Side-chain changes in a nanobody modelled against citrate lyase ACP

The starting design was a nanobody that lay against the citrate lyase acyl carrier protein (ACP) from Bacillota, using all three binding loops (CDRs) and part of its framework. Structures and outcomes alike were computed, and none was measured experimentally.

Target sequence: MIGTAGKENKQDCLVRVEIKKEGGIEVSLKSSVGKLFGNQMKRAAAEAADELEVMHAYIEIIDDGSFDYAIKARTKTAIKRAGRGQN

Starting nanobody sequence: QVQLVETGGGLVQAGGSLRLSCAASGNIFGIKVMGWFRQAPGKQRELVAAILSSGRIYYADSVKGRFTISRDNTKGSVYLQMNSLKPEDTAVYYCAAEQTSRSGDNDLYWGRGTQVTVSS

Residues were numbered sequentially along each chain, not by an antibody scheme. In CDR3, the binder's Glu98, Thr100 and Asn106 hydrogen-bonded to the target backbone between Ser31 and Leu36, where a loop ran into a helix. Binder Ala96, Leu108 and Trp110 packed around target Leu36, while binder Val33, Leu47 and Ala50 met target Phe37. CDR2 covered target Gln11 and the loop from Gly65 to Phe67. All changes below were made in the binder.

The first step changed valine 33 to threonine, arginine 56 to valine and asparagine 106 to threonine. Binder Val33 had touched the target's Val33 and Phe37, while Arg56 had hydrogen-bonded to the backbone of target Gly65 and Ser66, and Asn106 to that of Ser31 and Ser32. Predicted affinity went down. The variant could not be placed reliably, so the cause was uncertain, although shorter side chains may have fallen short of those backbone groups.

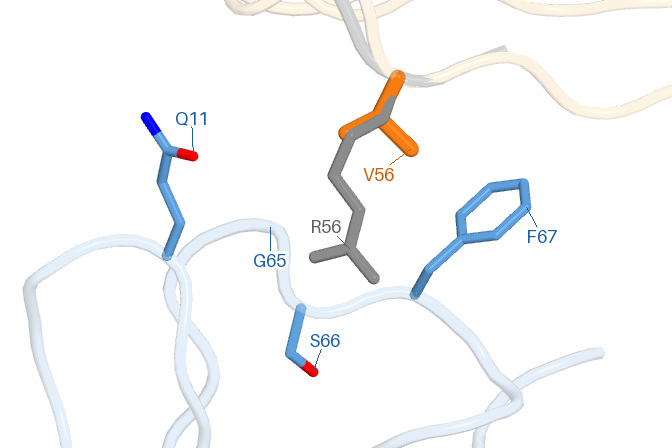
Arginine 56 to valine, overlaid on the earlier pose near target Gln11 and Gly65 to Phe67, with the old side chain gray, the new one orange and target residues blue. The close-ups each come from a single predicted structure, whose polar contacts are dashed; only those that persist from model to model count as bonds in the text.

Step 2 changed serine 54 to glycine, arginine 56 to serine and glutamate 98 to glutamine. Ser54 had rested on target Gln11, Arg56 on Ser66, and Glu98 had hydrogen-bonded to the target backbone at Gly34, Lys35 and Leu36. Modelled affinity declined from the starting design, and no dependable pose emerged. Exposed backbone NH groups at the start of a helix suit a carboxylate, which neutral glutamine may have replaced poorly.

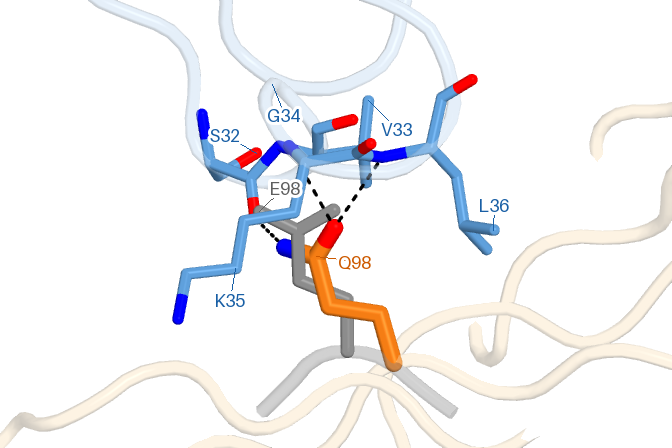
Glutamate 98 to glutamine beside target residues Ser32 to Leu36.

Step 3 changed leucine 52 to threonine, glutamate 98 to leucine and asparagine 106 to aspartate. Leu52 had lain against target Gly65 and Phe67, and the other two had bonded to the target backbone. The variant was predicted to bind more weakly than the starting design, and its position was unresolved. Leucine's side chain cannot hydrogen-bond and aspartate lacks asparagine's donor group, so both backbone attachments may have suffered.

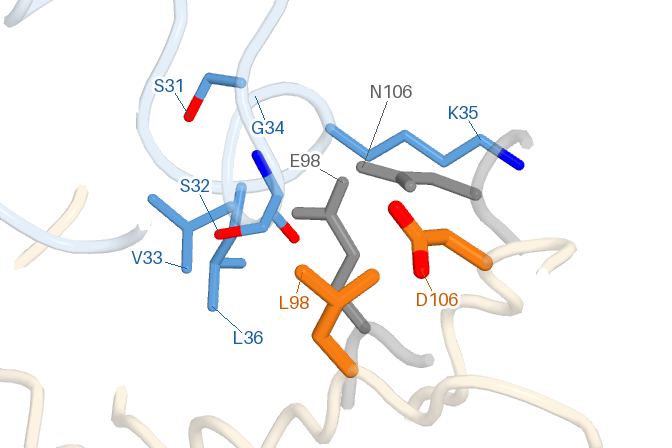
Glutamate 98 to leucine and asparagine 106 to aspartate beside target residues Ser31 to Leu36.

Step 4 changed isoleucine 57 to valine, tyrosine 58 to isoleucine and glycine 104 to alanine. Tyr58 had packed against target Phe67, while Ile57 had only grazed Phe67 and Gly104 had grazed Lys30. Computed binding strength increased, and the variant became the best design so far. Ile58 still met Phe67, but Val57 and Ala104 made no lasting contact. Binder Thr100 gained packing against target Ser32, while some packing on target Leu36 and Phe37 was lost. These contacts did not clearly explain the gain.

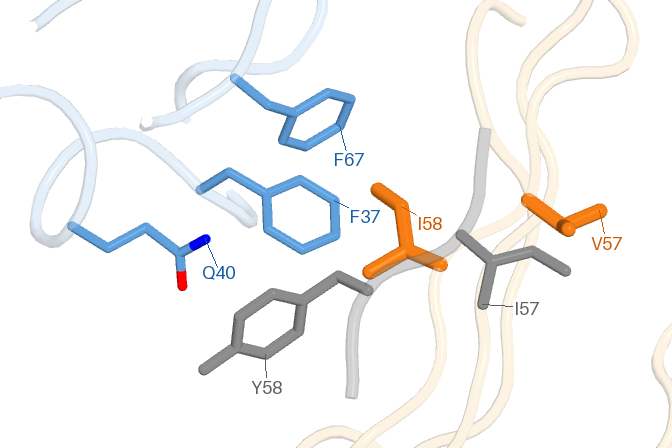
Tyrosine 58 to isoleucine and isoleucine 57 to valine near target Phe37, Gln40 and Phe67.

Step 5 changed isoleucine 58, which touched target Phe67, back to tyrosine, and glutamate 98, at the start of the target helix, to arginine. The result was predicted to be a far inferior binder to the step 4 design and had no trustworthy pose. Tyr58 had been compatible with the starting pose, so suspicion fell on Arg98, whose positive charge would suit neither the backbone NH groups nor target Lys35.

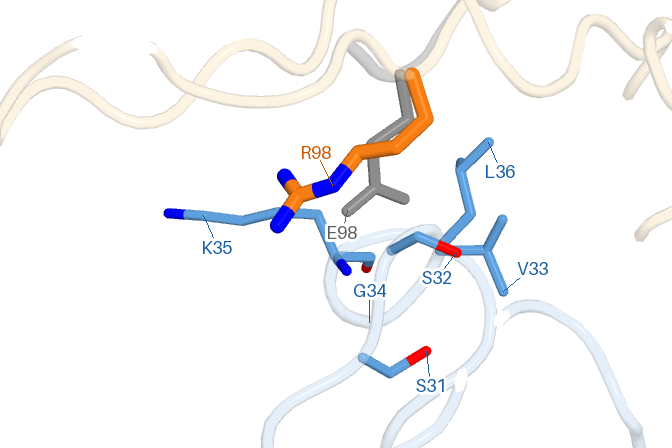
Glutamate 98 to arginine, overlaid on the earlier pose beside target residues Ser31 to Leu36.

Step 6 changed alanine 50 to leucine, asparagine 106 to aspartate and leucine 108 to valine. Ala50 had brushed target Phe37, Asn106 had bonded to the backbone of Ser31 and Ser32, and Leu108 had covered Lys35 and Leu36. Predicted affinity fell far below that of the best design so far. With no reliable pose, crowding at position 50, a missing donor at 106 and thinner packing at 108 all remained possible causes.

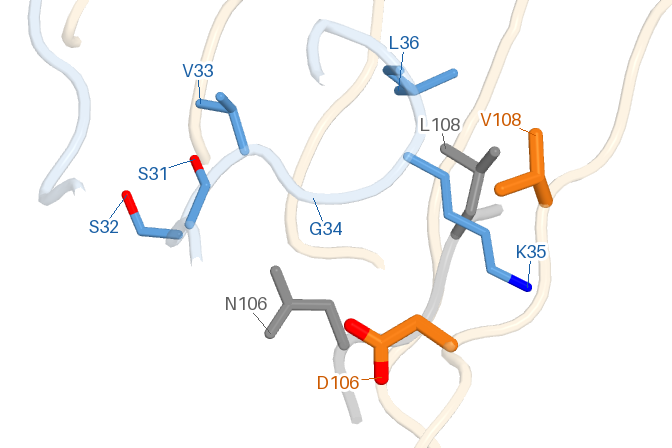
Asparagine 106 to aspartate and leucine 108 to valine beside target residues Ser31 to Leu36.

Step 7 changed alanine 50 to proline, alanine 104 to proline and leucine 108 to phenylalanine. Of the old residues, only Leu108 had packed firmly, against target Lys35 and Leu36. Modelled affinity showed a large decline from the best design so far, and the binding geometry was uncertain. The prolines may have distorted the nanobody backbone, or the rigid ring may have fitted the target helix poorly.

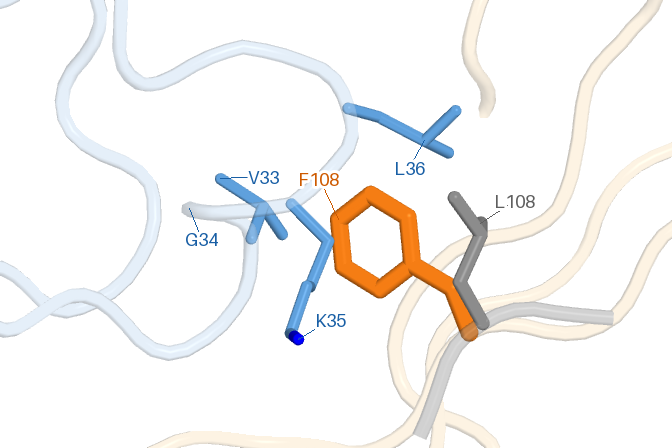
Leucine 108 to phenylalanine, overlaid on the earlier pose beside target residues Val33 to Leu36.

Step 8 changed leucine 52 to phenylalanine, serine 54 to tyrosine and alanine 104 to histidine. Leu52 had touched target Gly65 and Phe67, Ser54 had touched Gln11, and Ala104 had no steady partner. The variant was predicted to bind about as well as the step 4 design, which was retained. Phe52 kept target Gly65 and exchanged Phe67 for Val33 and Phe37, Tyr54 stayed on Gln11, and His104 found no partner. This part of CDR2 apparently had room for aromatic rings, with no net benefit.

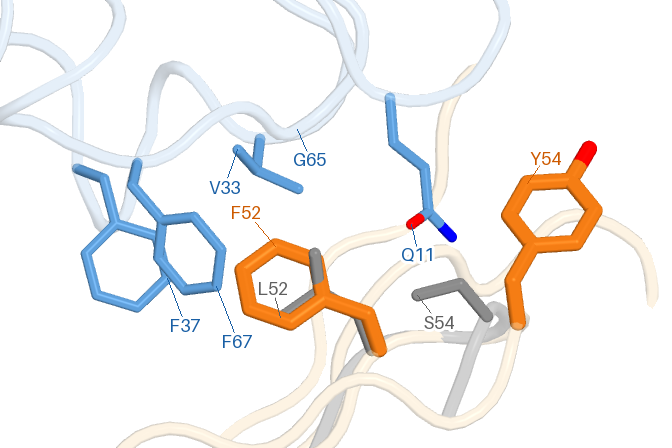
Leucine 52 to phenylalanine and serine 54 to tyrosine near target Gln11, Val33, Phe37, Gly65 and Phe67.

Step 9 changed valine 33 to tyrosine, serine 54 to aspartate and alanine 104 to glutamate. Binder Val33 had met the target's Val33, Ser54 had met Gln11, and Ala104 had been free of steady contact. Computed binding strength decreased sharply against the best design so far, leaving no credible pose. Tyrosine may have been too large for the hydrophobic contact, although the added negative charges could also have contributed.

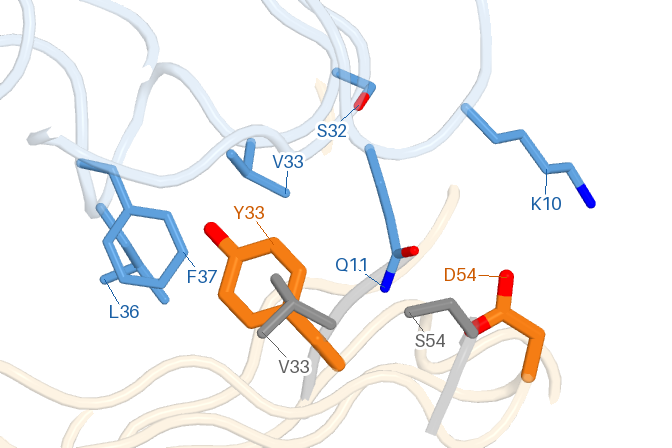
Valine 33 to tyrosine and serine 54 to aspartate near target Lys10, Gln11, Ser32, Val33, Leu36 and Phe37.

Step 10 changed valine 33 to leucine, glutamate 98 to leucine and leucine 108 to tyrosine. Between them, the old residues had contacted the target from Val33 to Leu36. The predictions made this a much poorer binder than the best design so far and did not settle its placement. Extra hydrophobic bulk probably could not substitute for the hydrogen bonds of Glu98.

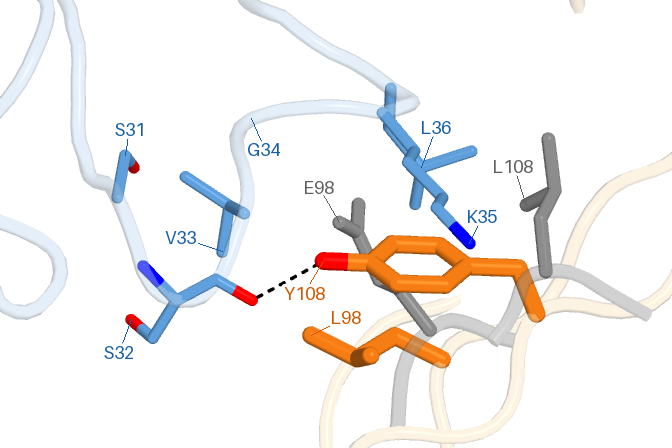
Glutamate 98 to leucine and leucine 108 to tyrosine beside target residues Ser31 to Leu36.

Step 11 changed lysine 32 to threonine, arginine 56 to lysine and asparagine 106 to proline. Lys32 had touched target Ser32, Arg56 had bonded to the Ser66 backbone and lain on Phe67, and Asn106 had bonded to the backbone of Ser31 and Ser32. Expected affinity dropped steeply from the best design so far, and no pose could be trusted. Proline, which has no hydrogen-bond donor and restricts loop shape, was a plausible cause.

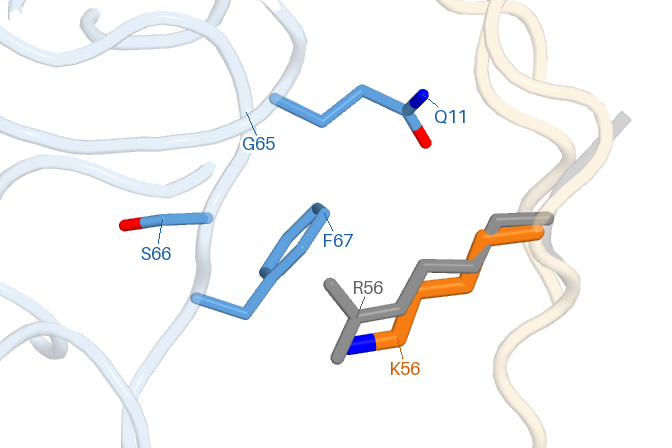
Arginine 56 to lysine, overlaid on the earlier pose near target Gln11 and Gly65 to Phe67.

Step 12 changed leucine 52 to asparagine and isoleucine 58 to leucine. Both old residues had touched target Phe67, and Leu52 had also met Gly65. Predicted affinity improved on the step 4 design, and both changes were carried forward. Asn52 hydrogen-bonded to the target's Gly65 backbone while packing against Gln11 and Phe67. Leu58 reached target Phe37, Phe67 and Tyr69, and the binder's Val33 and Phe37 gained contacts with the same aromatic patch. A polar partner for the loop and fuller coverage of the rings may both have helped.

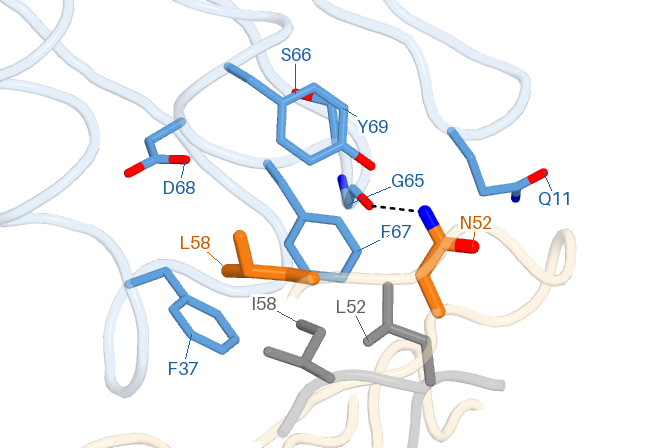
Leucine 52 to asparagine and isoleucine 58 to leucine near target Gln11, Phe37 and Gly65 to Tyr69.

Step 13 changed serine 54 to tyrosine, leucine 58 to aspartate and glutamate 98 to valine. Ser54 had touched target Gln11, Leu58 the aromatic patch, and Glu98 the start of the helix. The variant was predicted to bind far more weakly than the step 12 design. Tyr54 added contact with target Lys10, but Asp58 kept only Phe67 and lay near the like charge of target Asp68. Val98 touched target Val33 and Leu36 without hydrogen bonding, and the binder's bonds from Val57 to target Tyr69 and from Asn106 to target Ser31 disappeared. Repulsion and lost bonds probably outweighed the new contacts around target Gln11.

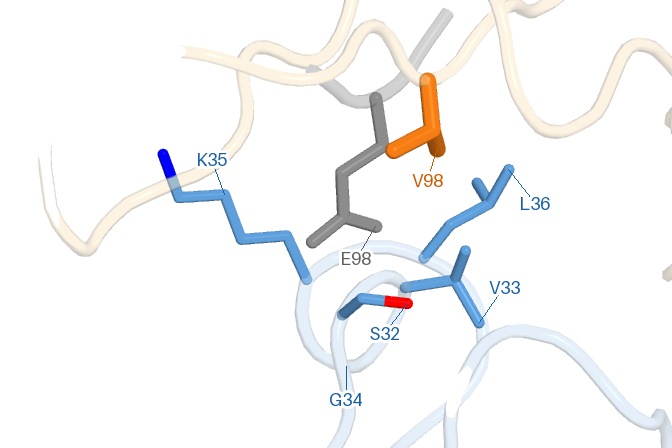
Glutamate 98 to valine beside target residues Ser32 to Leu36.

Step 14 changed serine 53 to alanine, valine 57 to threonine and threonine 100 to lysine. Ser53 had hydrogen-bonded to target Gln11, the Val57 backbone had bonded to Tyr69, and Thr100 had rested on Ser32. Computed binding strength rose over the step 12 design, making this the best design so far. Ala53 packed against Gln11, Thr57 kept the backbone bond, and Lys100 only skimmed Ser32. These contacts offered no clear reason for the improvement.

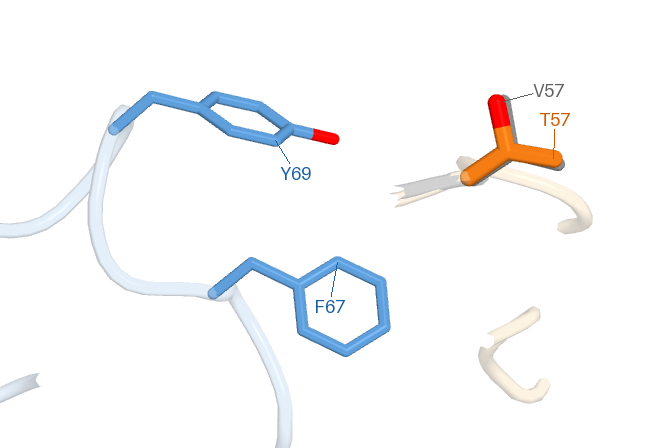
Valine 57 to threonine near target Phe67 and Tyr69.

Step 15 changed asparagine 52 back to leucine and glutamate 98 to aspartate. Asn52 had bonded to the target backbone at Gly65, and Glu98 at Gly34 to Leu36. The variant was modelled as a far inferior binder to the step 14 design, without a dependable pose. Leu52 had been accommodated earlier, which suggested that Asp98, though still negative, was too short to reach the helix. Loss of the Gly65 bond may have added to the effect.

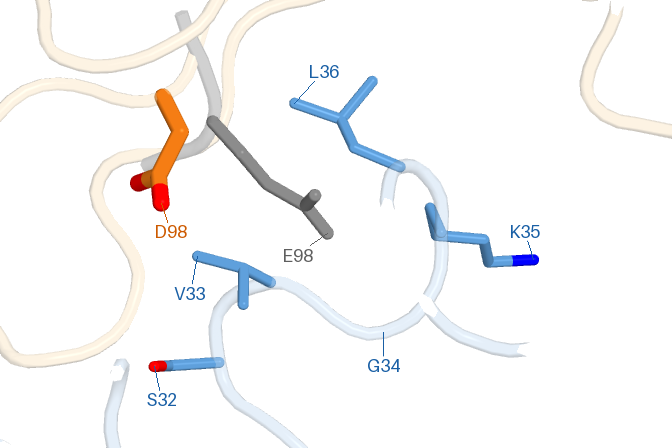
Glutamate 98 to aspartate beside target residues Ser32 to Leu36.

Step 16 changed lysine 32 to glutamate, threonine 57 to leucine and aspartate 105 to tyrosine. Lys32 had formed a salt bridge with target Asp64, Asp105 had formed one with Lys35, and the Thr57 backbone had bonded to Tyr69. Predicted affinity went far below that of the best design so far, and the variant could not be positioned with confidence. Neither salt bridge could have survived, and Glu32 may have repelled Asp64.

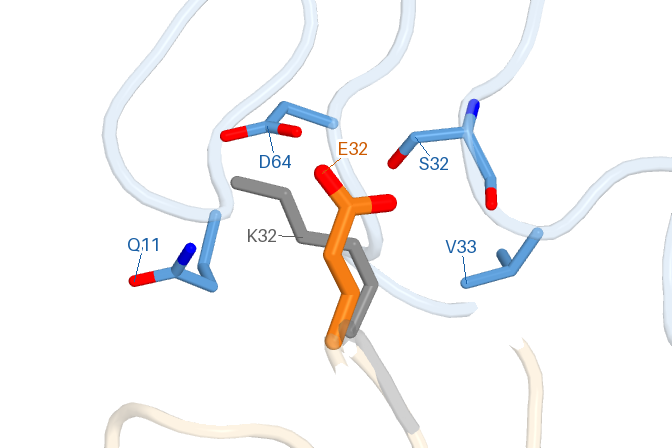
Lysine 32 to glutamate, overlaid on the earlier pose near target Gln11, Ser32, Val33 and Asp64.

The best design overall came from step 14 and carried Asn52, Ala53, Thr57, Leu58, Lys100 and Ala104. It was predicted to bind far better than the starting design, with a confidently modelled interface.

Final nanobody sequence: QVQLVETGGGLVQAGGSLRLSCAASGNIFGIKVMGWFRQAPGKQRELVAAINASGRTLYADSVKGRFTISRDNTKGSVYLQMNSLKPEDTAVYYCAAEQKSRSADNDLYWGRGTQVTVSS

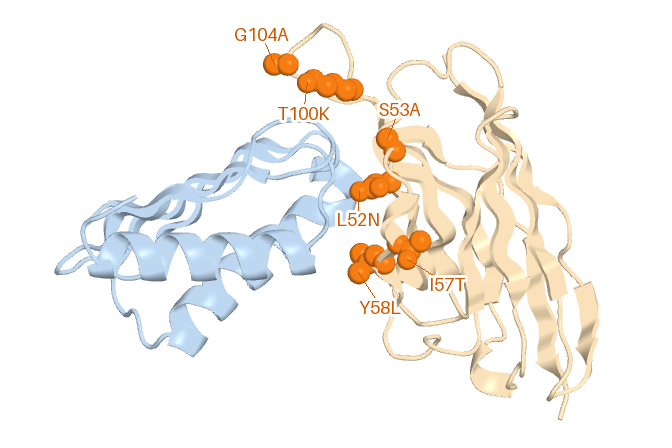
The whole final complex, with the target pale blue, the binder pale orange and side chains that differ from the start as orange spheres.

Because changes always came in groups, the preferences at single positions remained inferences. The predictions favored a binder that paired with the target backbone, using glutamate at position 98 for Gly34 to Leu36, asparagine at 106 for Ser31 and Ser32, and asparagine at 52 for Gly65. They favored hydrophobic cover of target Phe37, Phe67 and Tyr69 by leucine at 58, supported by the small Val33 and Ala50, with Leu108 and Trp110 against target Leu36. Binder Lys32 and Asp105 supplied opposite charges for target Asp64 and Lys35. Every variant that replaced the binder's Glu98, Asn106, Val33 or Leu108 was predicted to bind worse. The predictions also argued against prolines in the binding loops and against negative charge at 58 or 32, where it would face a target aspartate.